# Substitutions in a minibinder against ferrous iron transport protein A

An exposed leucine on a strand of the target offers a binder both a nonpolar side chain to pack against and a backbone edge to pair with. The target is ferrous iron transport protein A from the Terrabacteria group, and the binder is an 83-residue miniprotein.

Target sequence: MSGPATAQGDFRLSDLRSGETGVVLRLEVDGDQRRRLMDLGLIPGTEVTAELVSPLGDPVAYRVRGSLIALRRDQARLIVIRREADREDEE

Starting binder: MTFEEFIKYKGSPVWLLAEIEKKEDAEEKIKEYIEILEENGFSKEELLNYLEKLPSNIKSASGENGYYIDSKEELIELIKEVQ

Modelled complex:
């Protein structure tokens, strides 16, 4: 018996550490903010990499389709991702 | 400390993208950032040079009333307009 350690497949964009990549699954936000995020390329299937993390952890610059997108934590936590965890040799 | 170390450890100028949520805030937020630069021995010119050399475009995701910064050139122009 091994239950899920945490919410499986429910990683948030805000959970990425510097250099980590995820794939967008869905946005849990509506309205104008949803539209802006989708216009920036944050749509299901798009890869997103956390590239520049502020010393205080907020905001973070994420790489999406060749652009750097500045997102605050309260925005990034509304973006559900699947982490590209092929780094099984992480110590 | 070098400028690149300052950016890395004290605060990236990409952070301005999250702070400028309306056009009327831009001057004040940029002045605040420039003051921090100057307190650490750096200049507005070093900031502009850094931004011009960025290989990627930069964009804000936060904004009010449909205001967003959609390019590094837009941010550069805003910074140039500040004393």
């Amino acid at each position: 018996m091994s239950g899920p350690a945490t919410a499986q497949g429910d990683f948030r964009l805000s959970d990425l550490r510097s250099g980590e990549t995820g794939v967008v699954l869905r946005l849990e936000v509506d309205g104008d903010q949803r539209r802006r995020l989708m216009d920036l390329g944050l749509i299901p299937g798009t890869e997103v990499t956390a590239e520049l993390v502020s010393p205080l952890g907020d905001p973070v610059a994420y790489r999406v389709r060749g652009s750097l997108i500045a997102l605050r934590r309260d925005q990034a936590r509304l973006i559900v991702i699947r982490r590209e965890a092929d780094r099984e040799d992480e110590e | 400390m070098t400028f690149e170390e300052f950016i890395k450890y004290k605060g990236s100028p990409v952070w301005l993208l999250a702070e400028i949520e309306k056009k009327e805030d831009a001057e004040e937020k940029i002045k605040e950032y420039i003051e921090i630069l100057e307190e650490n021995g750096f200049s507005k010119e070093e900031l502009l040079n850094y931004l011009e050399k960025l290989p990627s475009n930069i964009k804000s995701a936060s904004g009010e009333n449909g205001y967003y910064i959609d390019s590094k050139e837009e941010l550069i122009e805003l910074i140039k307009e500040v004393q």

That leucine is target L68. The binder's loop at residues 56–61 runs alongside it, helix 2 lies against target P59, A61 and A70, and binder Y68 and D70 meet target R36. Each candidate is made from, and compared with, the incumbent, the best design so far. All structures and outcomes here are computed from models of the interface, not measured.

## Candidate 1: A61K

The binder substitution A61K is predicted to diminish binding. The original alanine rests against target L71, with a backbone hydrogen bond to Q75. With lysine, the binder cannot be placed reliably, perhaps because a long, charged side chain fits poorly there. The starting design stays.

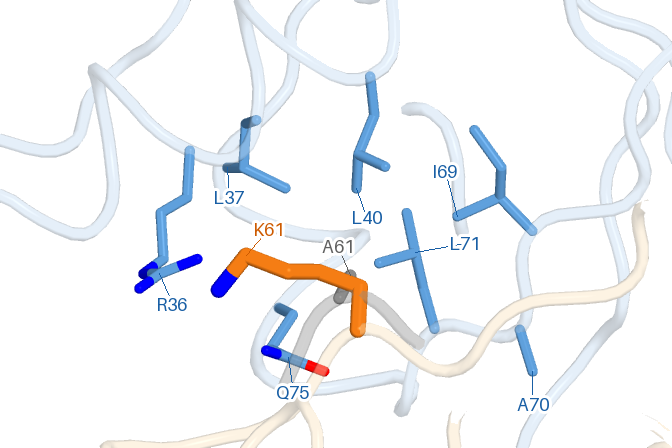
A61K near target L71 and Q75, with the old side chain in gray, the new one in orange and target residues in blue. Dashes in these pictures mark polar contacts in a single prediction; the discussion ignores those that don't recur across predictions.

## Candidate 2: S56V

With S56V, the modelled interaction gets stronger. Valine gives up serine's hydrogen bond to target R63 but still touches L68, which plausibly prefers a nonpolar neighbour. Binder V14 also reaches L68, although I58 loosens from it, and L17 and the K59 backbone lose contacts with target A70. S56V is carried forward.

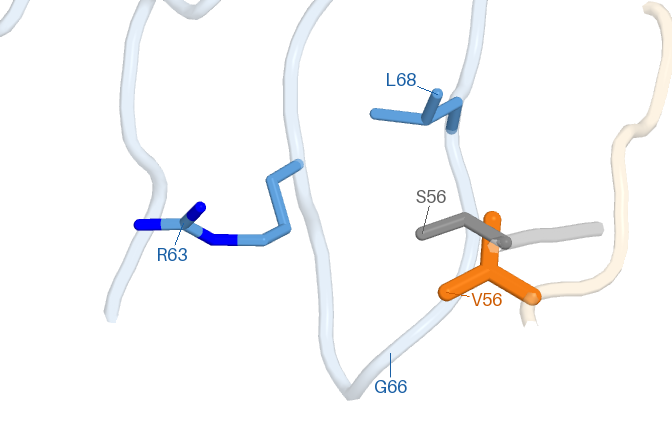
S56V beside target R63, G66 and L68.

## Candidate 3: S60M

S60M is expected to reduce affinity and is dropped. The backbone hydrogen bond to target R36 survives, but binder S62 loses its hydrogen bond to target Q75. The larger methionine may disturb the neighbouring stretch of loop.

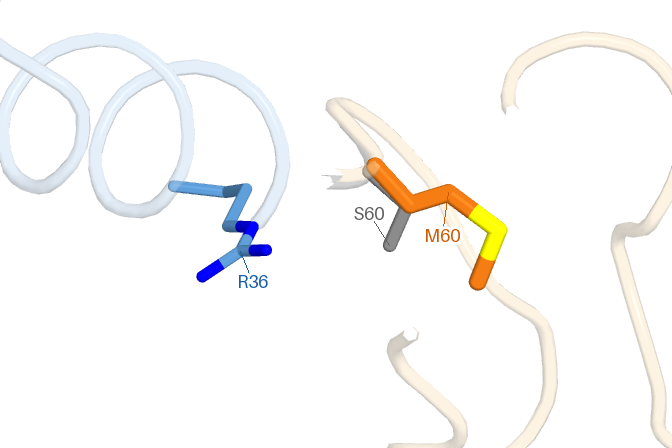
S60M beside target R36.

## Candidate 4: I58Y

Predicted binding is improved by I58Y, which gives the new incumbent. Tyrosine lies against target L68, which isoleucine only grazes. Binder W15 gains contact with target V60 and A70, and N57 pairs its backbone with target G66, while V14 leaves A70. The benefit may come partly from this wider resettling.

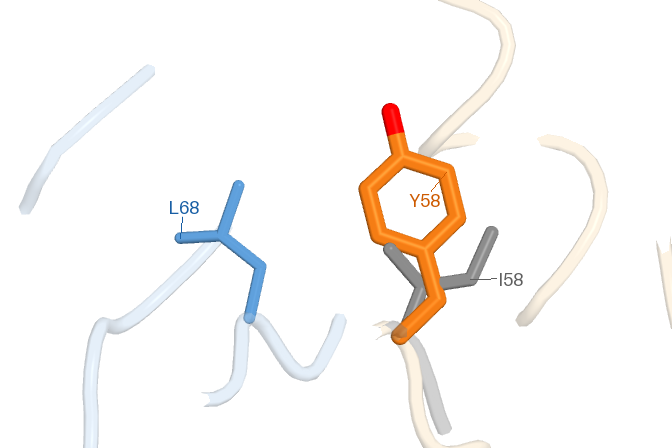
I58Y beside target L68.

## Candidate 5: L17F

The L17F candidate is expected to be a much weaker binder and is set aside. Leucine, on helix 2, only brushes target L68 and A70, and phenylalanine leaves the complex without a dependable model. There may be too little room for a rigid ring.

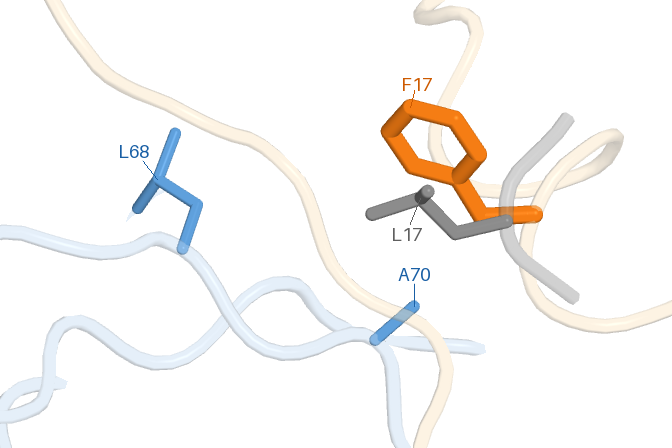
L17F near target L68 and A70.

## Candidate 6: W15Y

W15Y is predicted to diminish binding sharply. Tryptophan spans target L52, V53, S54, P59, V60, A61 and A70, whereas tyrosine merely skims S54 and P59. One ring apparently cannot cover this broad, largely nonpolar patch, and a new contact between binder A18 and target P59 does not compensate. W15 stays.

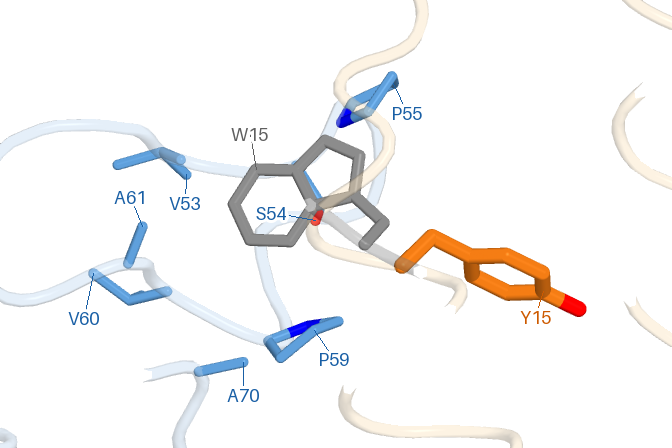
W15Y among target V53, S54, P59, V60 and A70.

## Candidate 7: Y58F

The modelled interaction gets much weaker with Y58F, so tyrosine remains. Either ring touches target L68, but binder W15 loses target L52, V53 and V60, even as binder S12, L17 and A18 gain contacts. Poorer seating of the tryptophan may be the cost, though the contacts do not show how removing a hydroxyl causes it.

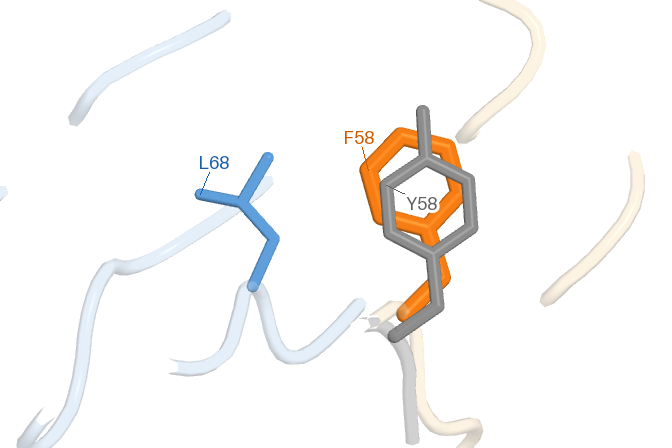
Y58F beside target L68.

## Candidate 8: K59L

K59L is expected to reduce affinity greatly and is not kept. Lysine lies along target L40 and S67 while its backbone pairs with L68. Leucine yields no trustworthy binding arrangement, which suggests that a shorter, branched, uncharged side chain cannot fill this role.

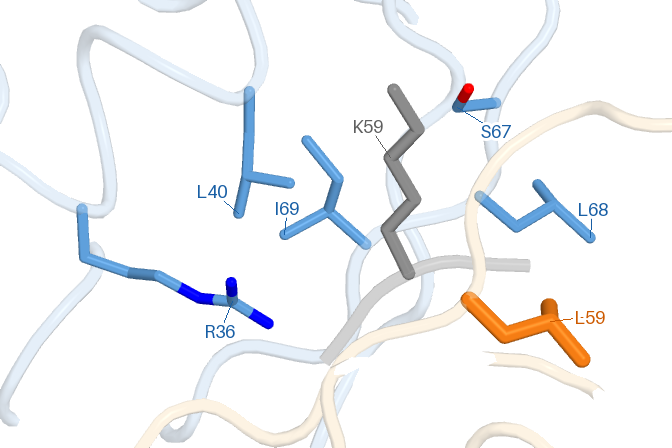
K59L near target L40, S67 and L68.

## Candidate 9: D70N

D70N is predicted to boost binding and joins the incumbent. A salt bridge with target R36 becomes a neutral hydrogen bond. An amide generally costs less to remove from water than a carboxylate, but the contacts alone do not explain the gain.

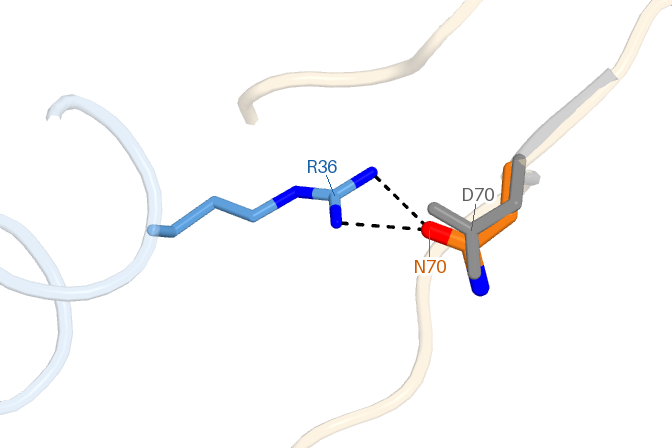
D70N beside target R36.

## Candidate 10: V56S/S60A/E81K

Predicted binding is greatly reduced by V56S/S60A/E81K, and the incumbent stands. Beforehand, V56 touches target L68, the S60 backbone bonds to target R36, and E81 has no lasting target contact. Afterwards, the binder's placement is uncertain. Undoing S56V probably contributes, but the three effects cannot be separated.

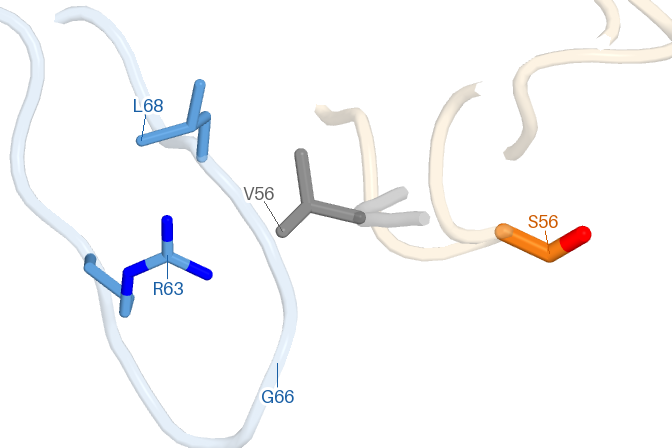
V56S near target R63, G66 and L68, with the variant laid onto the earlier design's pose.

## Candidate 11: S12A/L17A/Y58I

S12A/L17A/Y58I is expected to enhance affinity greatly, and all three substitutions are carried forward. The new residues themselves touch little: A12 grazes target L52 as serine does, A17 loses leucine's faint contacts, and I58 draws back from target L68.

Elsewhere, binder Y9 and K10 reach target P55 and V14 reaches target I69, while binder E21 loses its salt bridge to R72 and binder A61 leaves L71. Smaller side chains may let the binder settle differently, although this candidate cannot credit any one of them.

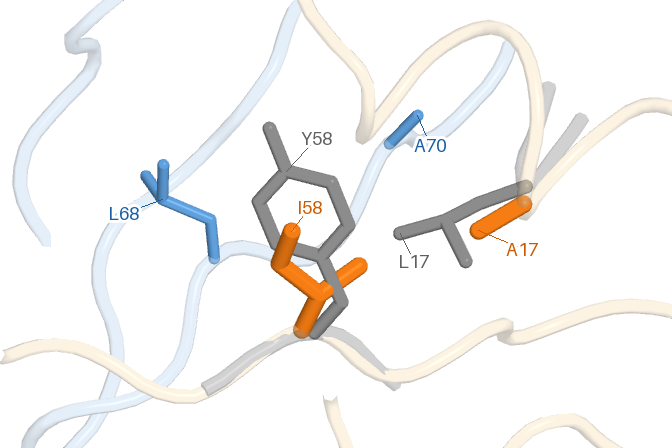
Y58I and L17A near target L68 and A70.

## Candidate 12: V56I

With V56I, predicted binding is essentially unchanged. Isoleucine keeps valine's contact with target R63 and trades L68 for G66 and S67. Either branched, nonpolar side chain seems to serve, and valine is retained.

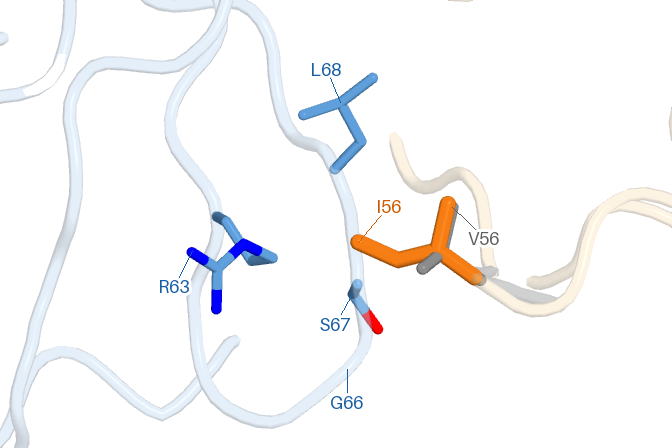
V56I among target R63, G66, S67 and L68.

## Candidate 13: N70D

N70D leaves the modelled interaction about as strong as before, so asparagine stays. The salt bridge with target R36 returns, and binder V56 loses contact with target L68. The amide's earlier advantage appears to depend on the surrounding design.

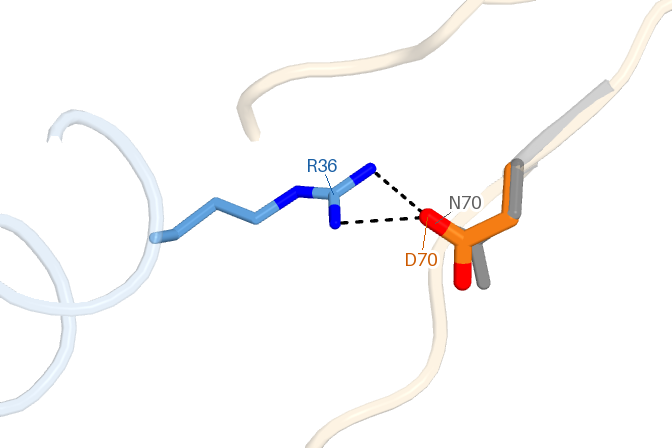
N70D beside target R36.

## Candidate 14: K8E/Y9A/S60Y

The K8E/Y9A/S60Y candidate is expected to be a far weaker binder and is discarded. In the incumbent, K8 brushes target L52, Y9 rests on P55 and the S60 backbone bonds to R36. The candidate has no reliable docked structure. Losing the ring at 9, crowding position 60 or reversing the charge at 8 could each contribute.

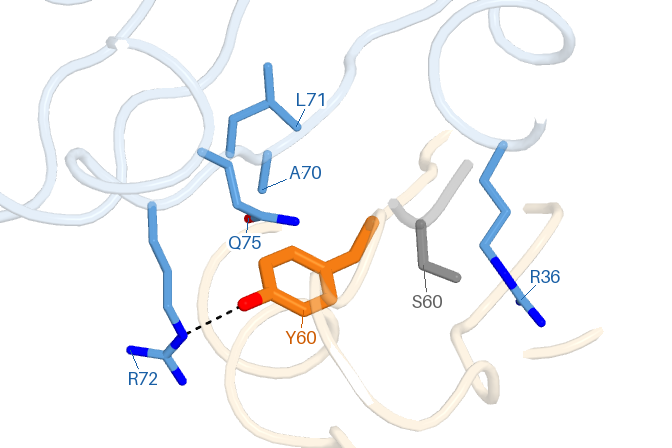
S60Y near target R36, L71, R72 and Q75.

## Candidate 15: I58Y

I58Y is now predicted to diminish binding markedly, and isoleucine stays. Tyrosine again lies against target L68, and binder E21 regains its salt bridge to R72, but binder Y9 and K10 both leave target P55. The ring may favor a seating that forfeits those contacts. The same substitution that helps alongside S12, L17 and D70 thus hurts alongside A12, A17 and N70.

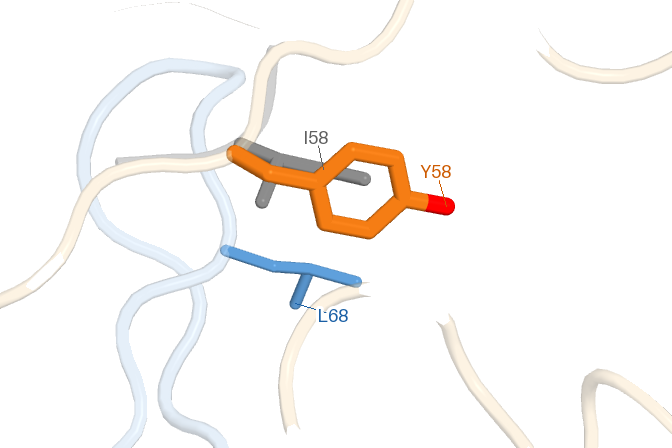
I58Y next to target L68.

## Candidate 16: W15F/S60R/Y68D

With W15F/S60R/Y68D, the modelled interaction gets far weaker, and none of the three is kept. Phenylalanine covers most of tryptophan's patch but misses target A70. Binder positions 60 and 68 both lose target R36, and the contacts with target P55 and I69 noted in candidate 11 disappear. New contacts from binder A61 to L40 and from G63 to R36 do not make up the difference. No single substitution can be blamed.

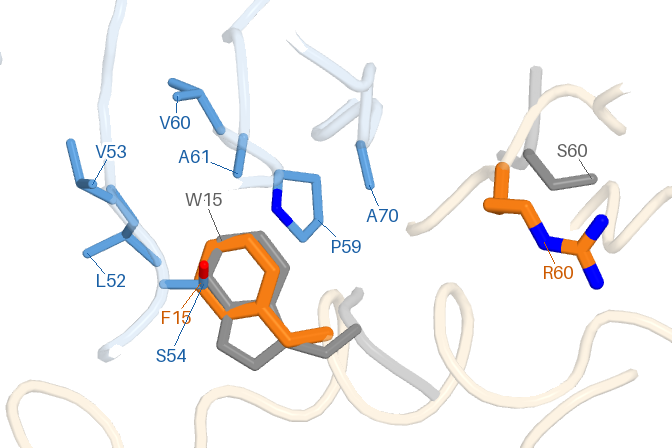
W15F and S60R, with target L52, V53, P59, V60 and A70.

## Candidate 17: I58T

I58T is expected to reduce affinity substantially, leaving the incumbent in place. Both side chains only skim target L68, but binder K10 loses target P55 while V56 gains target S67. A smaller, polar residue may support the loop differently, though the direct contacts do not explain so large an effect.

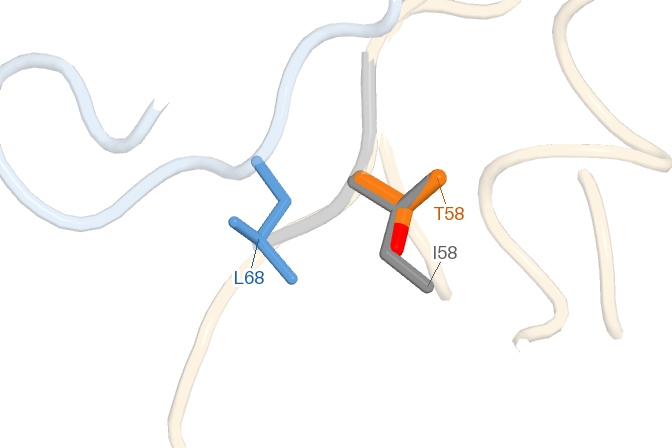
I58T beside target L68.

## The final design and what the target wants

The best design is candidate 11, which differs from the start by S12A/L17A/S56V/D70N. It is expected to be a much stronger binder than the starting design, and its interface is modelled with confidence.

Final binder: MTFEEFIKYKGAPVWLAAEIEKKEDAEEKIKEYIEILEENGFSKEELLNYLEKLPVNIKSASGENGYYINSKEELIELIKEVQ

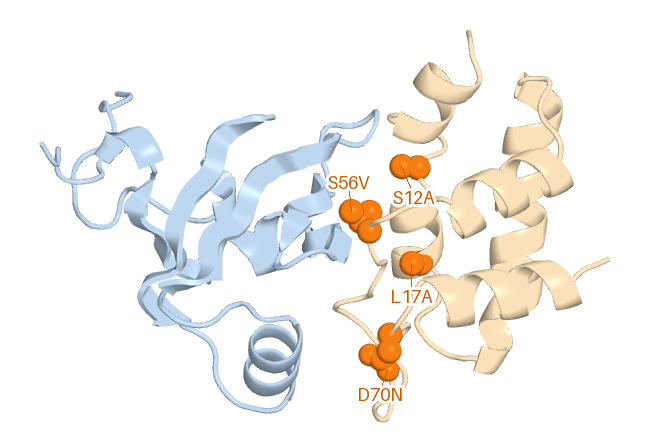
The whole final complex, with the target in pale blue, the binder in pale orange and the side chains that differ from the start as orange spheres.

The predictions favor a tryptophan at binder position 15, spread over the target patch that includes L52, P59 and A70, with V14 beside it and Y9 and K10 reaching target P55. They also favor a loop whose backbone pairs with target G66 and L68 through N57 and K59. That loop does best with valine or isoleucine at 56, lysine at 59 and, in the final setting, isoleucine at 58. Target R36 is met by binder Y68, the backbones of S60 and I69, and a polar side chain at 70, where asparagine and aspartate end up about equal.

Small residues are favored at binder positions 17, 60 and 61. The predictions argue against added bulk at those sites, tyrosine at 15, threonine at 58 and leucine at 59. They also disfavor changes that pull the binder away from target P55, even when a salt bridge is gained in exchange.